# A minibinder on the surface of a rhodanese domain

The surface covered by this binder belonged to a rhodanese domain-containing protein from unclassified Flavobacteriales. It spanned a short helix, the C-terminal helix and nearby loops, mixing acidic side chains with aromatic and aliphatic ones. The binder was a helical miniprotein of 89 residues.

Target sequence, possibly one domain of the protein: MNEIAPSELKKMIEENANIQIIDIRDDYVFEDFNLGGTNIPLENVINNKAQFENDKKTVFICNSGKRSSAIVRTLTVKHQLPNIYSLKGGIEAYVEQCL

Starting binder: DEERRRRERLDFLRRLIKRLLRRFRNAKNEKDRRNIARILVRLIRRFLAAQRFVGDDSPDDDESIKRAYAEVKAFLSEVNRREARRRRR

Every structure and outcome here came from computer prediction, not from laboratory measurement. Each trial was built on, and compared with, the best design up to that point, called the working design.

## The patch around target D32 and N63

Trial 1, R46N in the binder's second helix, was predicted to destabilize the complex. Arginine had lain against target E31 and D32, forming a salt bridge with D32, whereas asparagine only grazed D32. Binder R42 also lost its hydrogen bond to the D32 backbone. A short, neutral side chain probably lacked the reach and charge for this acidic patch.

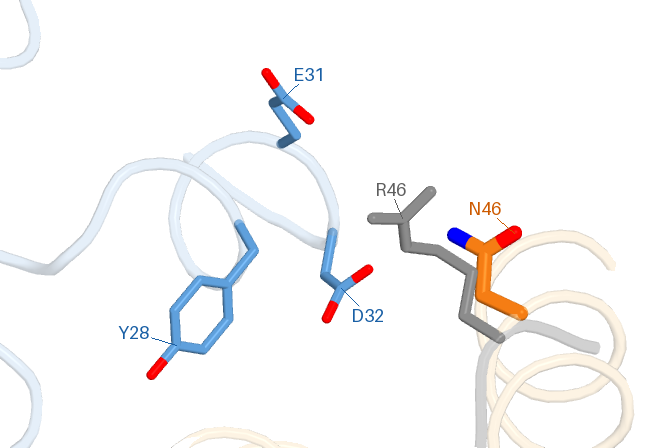
R46N near target Y28, E31 and D32, with the old side chain gray, the new one orange and target residues blue. These views use one predicted model apiece and draw its polar contacts as dashes; the description keeps to bonds found in a majority of the models.

In trial 2, F12Y in the first helix made predicted binding weaker. Phenylalanine had rested against target N63, I91 and E92. Tyrosine kept N63, touched V29 and hydrogen-bonded to R25, but left I91 and E92. The new polar contact apparently did not repay the lost packing.

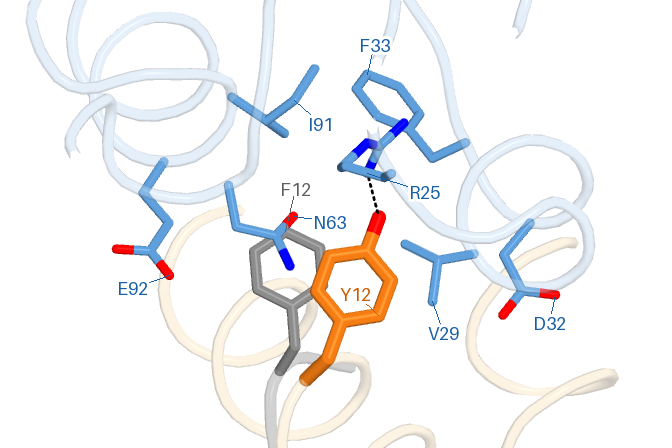
F12Y among target R25, V29, N63, I91 and E92.

Trial 3 combined L13D and R46L and was strongly disfavored by the calculation. No reliable binding arrangement emerged. Both original residues had contacted target D32, so the pair plausibly put a repelling negative charge beside it while removing an attracting positive one. Their effects could not be separated.

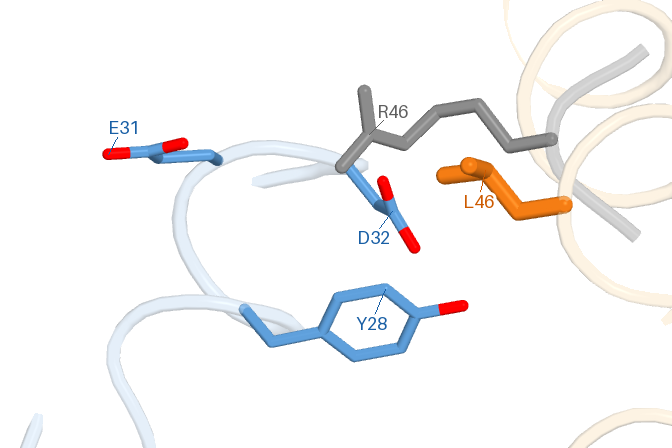
R46L beside target Y28, E31 and D32.

For trial 4, R9L, predicted binding was much weaker, and the binder's placement became uncertain. Arginine had packed against target Y28 and formed a salt bridge with D32. Leucine could offer a nonpolar surface but no charge, so this single substitution suggested that the ion pair was important.

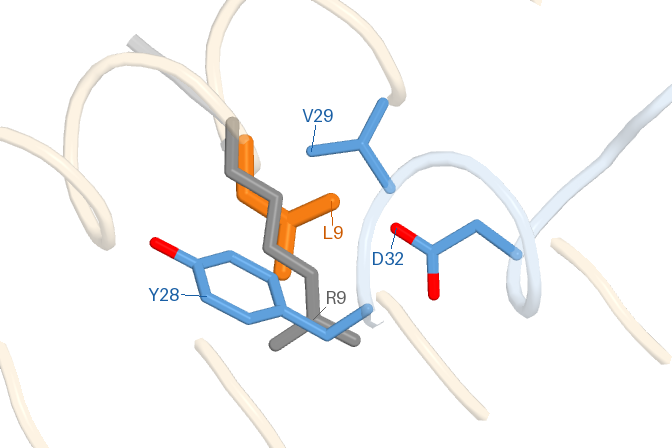
R9L, laid onto the earlier design's pose, near target Y28, V29 and D32.

## Target F33 and the C-terminal helix

R19H with L43M, in trial 5, was expected to hurt badly. Binder R19 had paired with target E92, while L43 had only brushed D32 and F33. Histidine is shorter than arginine and mostly neutral, so it may have broken the salt bridge. Without a dependable model of the complex, however, methionine's part remained unknown.

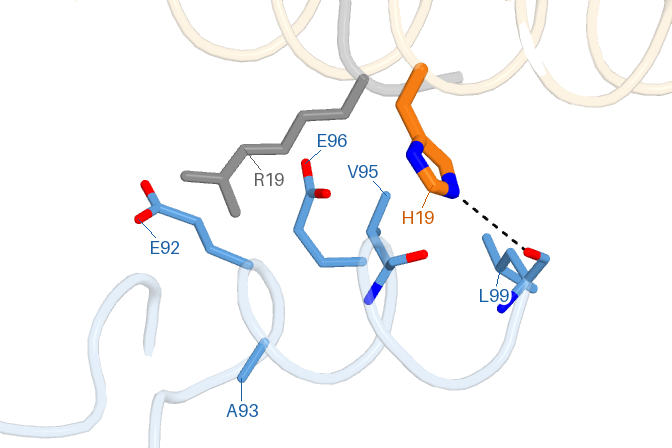
R19H near target E92, V95 and E96.

Trial 6 introduced L16K and L43Q, which were predicted to destabilize the complex greatly. The binder found no convincing position. Its L16 had sat against target F33 and V95, nonpolar neighbors that would poorly accommodate lysine's charge. Glutamine added polarity nearby and may have contributed.

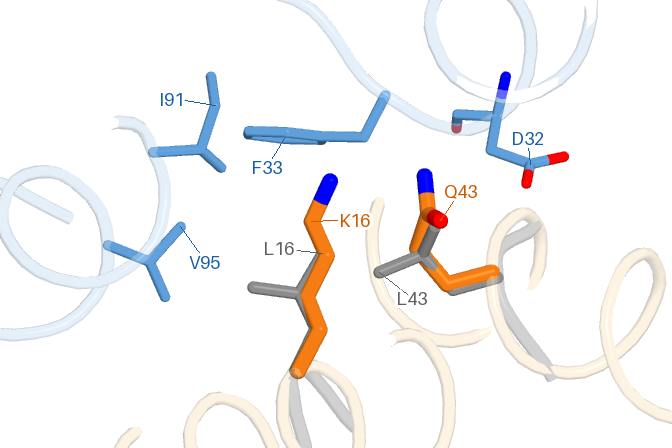
L16K and L43Q, laid onto the earlier design's pose, near target D32, F33, I91 and V95.

The calculation heavily disfavored trial 7, F12Y with I39F, and left the docking unresolved. Binder I39 had packed against target F33, where a bulkier ring might have crowded the interface. Since F12Y alone had been less damaging, I39F probably added to the loss, at least in this combination.

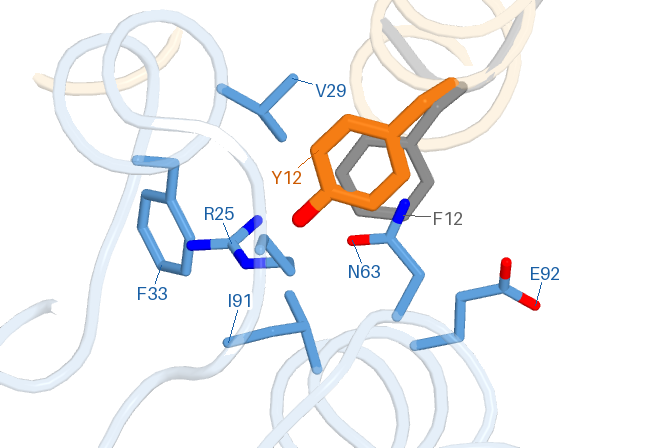
F12Y, laid onto the earlier design's pose, among target R25, V29, N63, I91 and E92.

With L20E and R22K in trial 8, predicted binding became far weaker. No trustworthy interface remained to inspect. Binder L20 had covered target V95 and L99, and R22 had formed a salt bridge with E96. Lysine preserved the positive charge, so glutamate facing nonpolar residues on an acidic helix was the likelier cause, though neither was tested alone.

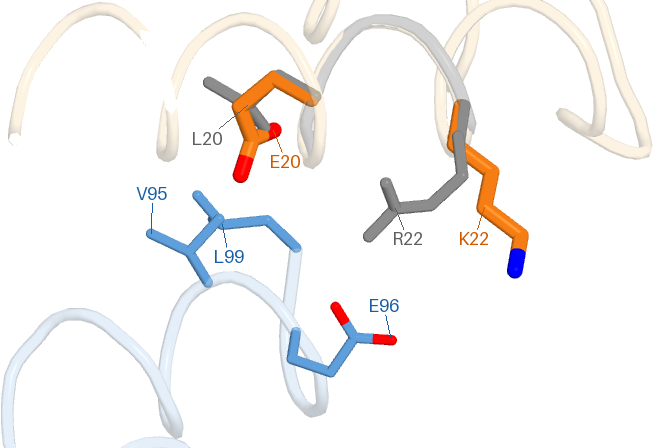
L20E and R22K, laid onto the earlier design's pose, near target V95, E96 and L99.

Trial 9, R23H, was predicted to stabilize the complex. Arginine had hydrogen-bonded to the backbone of target E96 and L99. Histidine bonded to the backbone of V95 and E96 instead, while still packing against L99. Its compact ring may have fitted the end of the helix better, where carbonyl groups lack partners within the helix. R23H entered the working design.

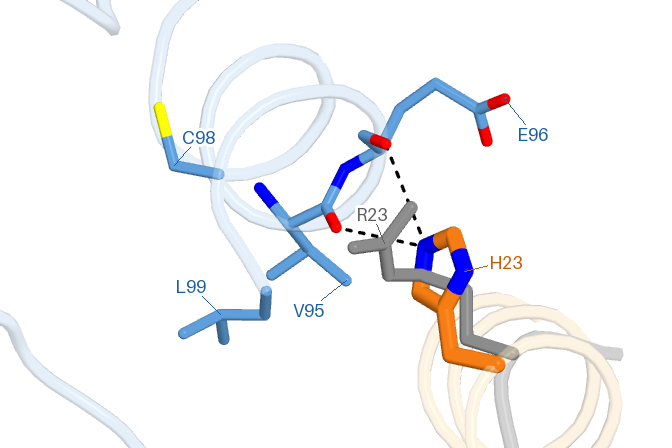
R23H beside target V95, E96, C98 and L99.

## The two binder helices and their margins

D11E, in trial 10, left predicted binding essentially unchanged. Neither side chain made a lasting contact with the target, and the charge was the same, so there was little reason for a difference. The working design kept D11.

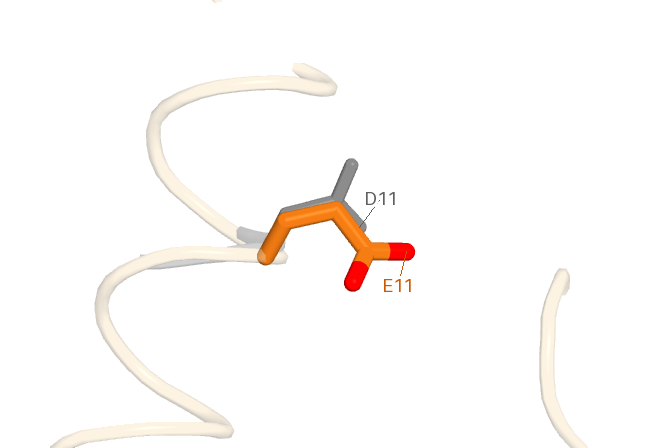
D11E, with no target residue close enough to be drawn.

Trial 11 paired R19A with I39V and was expected to hurt. In the working design, R19 now formed its salt bridge with target E96, and alanine gave this up for a faint touch on V95 and E96. Valine still contacted target F33, although with less bulk than isoleucine. Either loss could have mattered.

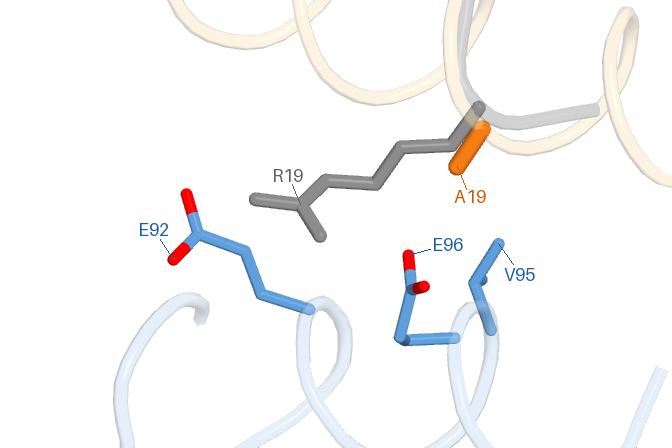
R19A near target E92, V95 and E96.

In trial 12, R9K and R46Q together were strongly disfavored, leaving no credible bound arrangement. Binder R9 had engaged target Y28 and D32, and R46 by now formed salt bridges with both E31 and D32. Glutamine removed one charge, while lysine kept the other but lacked arginine's flat, hydrogen-bonding head. The trial could not show whether lysine alone would have sufficed.

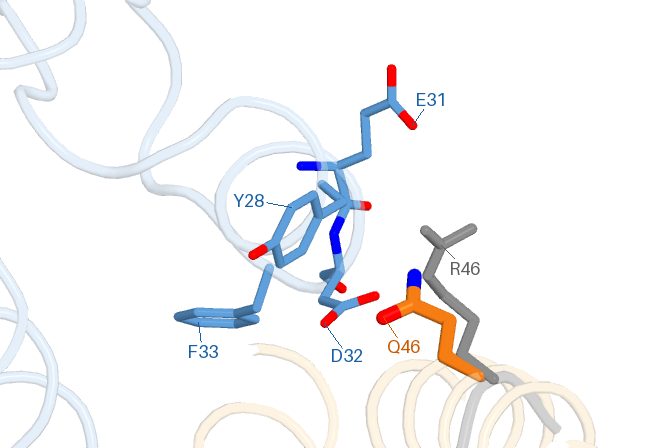
R46Q, laid onto the earlier design's pose, near target Y28, E31, D32 and F33.

Predicted binding was weaker in trial 13, F12L with I36K. Leucine retained target N63 and E92 and reached V29, but lost I91. Lysine packed against target L99, where isoleucine had made no persistent contact. Tyrosine at binder position 12 had also lost I91, hinting that this contact mattered, although I36K may have shared responsibility.

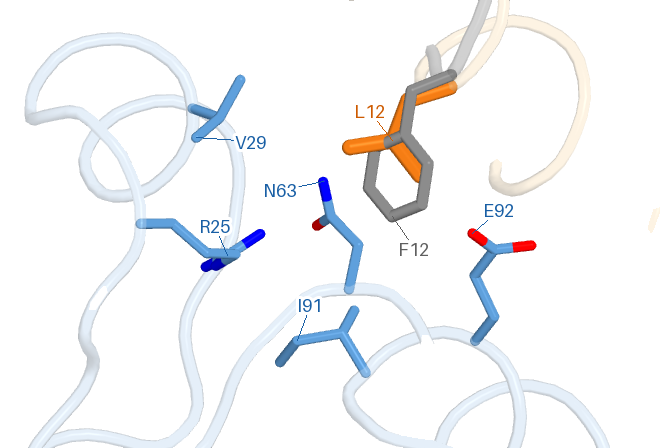
F12L among target R25, V29, N63, I91 and E92.

Trial 14, L13F with R46Q, was predicted to destabilize the complex severely. The binder could not be placed with any assurance. Phenylalanine added bulk where leucine had rested against target D32, and glutamine again removed the charge facing E31 and D32. Every variant lacking R46 had fared worse, which suggested a need for arginine there without clearing L13F.

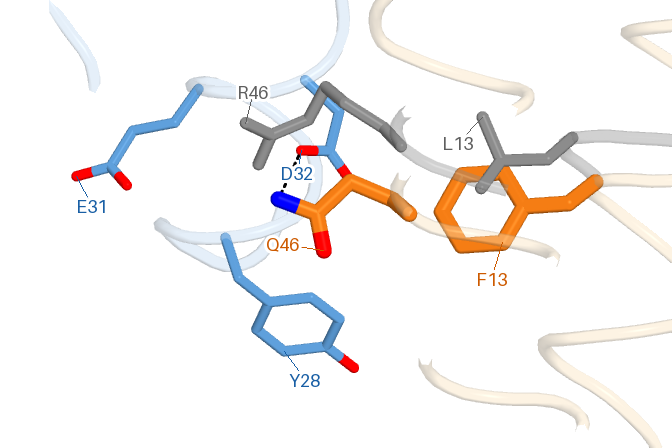
R46Q and L13F beside target Y28, E31 and D32.

## Around target V95 and L99

The calculation favored trial 15, R19A with N35R. Alanine again gave up the salt bridge to target E96 and only skimmed V95 and E96. Arginine lightly touched target L99, where asparagine had had no steady partner. The contrast with trial 11 pointed to the accompanying substitutions, N35R here and I39V there, and suggested that the R19 salt bridge was dispensable. Such light contacts did not explain the gain, but both substitutions were carried forward.

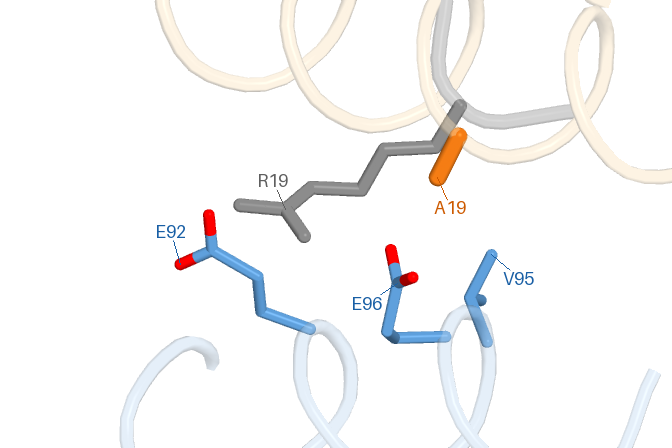
R19A near target E92, V95 and E96.

Trial 16 brought L20A and E83R, which were expected to help. Alanine retained only a trace of leucine's packing against target V95 and L99, and position 83, in the binder's third helix, made no regular target contact with either side chain. Nearby, however, binder A19 settled against V95, I39 reached L99, and R35 hydrogen-bonded to the L99 backbone. Meanwhile, binder L16 lost target F33, and R42 lost its bond to the D32 backbone.

The smaller side chain may have let the helices settle differently, while E83R may have improved long-range attraction to the acidic surface. Neither was isolated, and both joined the working design.

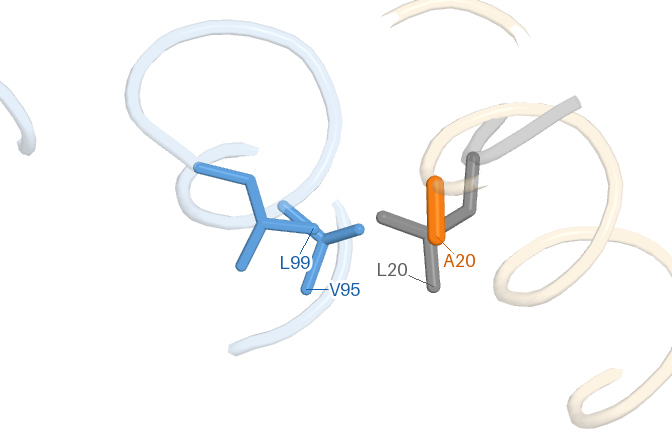
L20A beside target V95 and L99.

In trial 17, L13I with I36A made predicted binding weaker. Isoleucine still packed against target D32, but alanine lost the contact with target L99 that I36 had by then acquired. Binder R35 also came close to the like-charged target K10. These changes apparently outweighed the return of the L16 contact with F33 and the R42 bond to D32.

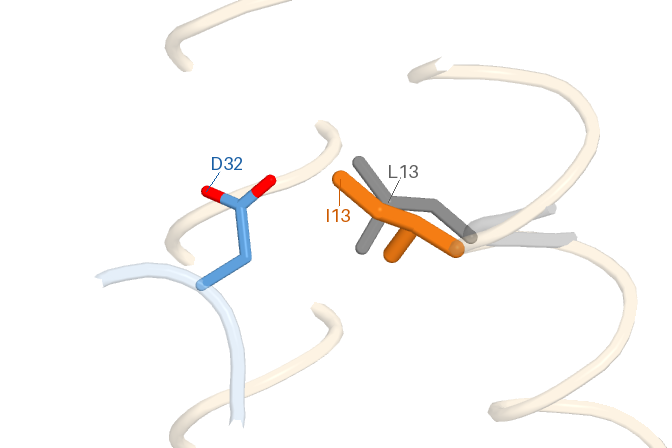
L13I beside target D32.

## The whole interface

The best design overall came from trial 16 and carried R19A, L20A, R23H, N35R and E83R. Its predicted binding was far stronger than that of the starting design, and its interface was modelled with confidence.

Final binder: DEERRRRERLDFLRRLIKAALRHFRNAKNEKDRRRIARILVRLIRRFLAAQRFVGDDSPDDDESIKRAYAEVKAFLSEVNRRRARRRRR

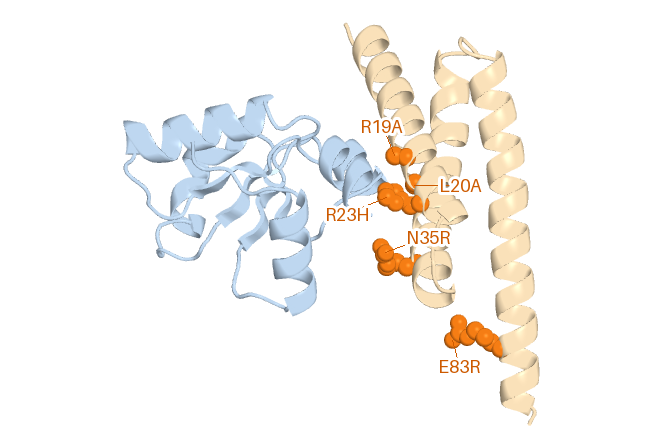
The final complex, with the target pale blue, the binder pale orange and side chains that differ from the start as orange spheres.

The predictions favored arginines facing the target's acidic residues. The clearest evidence was for binder R9 and R46 around target Y28, E31 and D32. Binder R42, R15 and R22 formed further salt bridges with E31, E92 and E96, respectively, though their importance was not tested individually.

Between these charges, the calculation preferred closely fitted nonpolar side chains: binder F12 against target N63, I91 and E92, L13 against D32, L16 against I91 and V95, and I39 against F33 and L99. At the target's C-terminus, it favored H23 bonding to the backbone, in a design where alanines at 19 and 20 accompanied R35 and I36 contacts with L99.

The changes to avoid, on these predictions, were removing the charge at binder position 9 or 46 and replacing F12 with tyrosine. Combined substitutions also argued, less directly, against charges at 13, 16 or 20, larger rings at 13 or 39, and trimming the side chains at 36 or 39.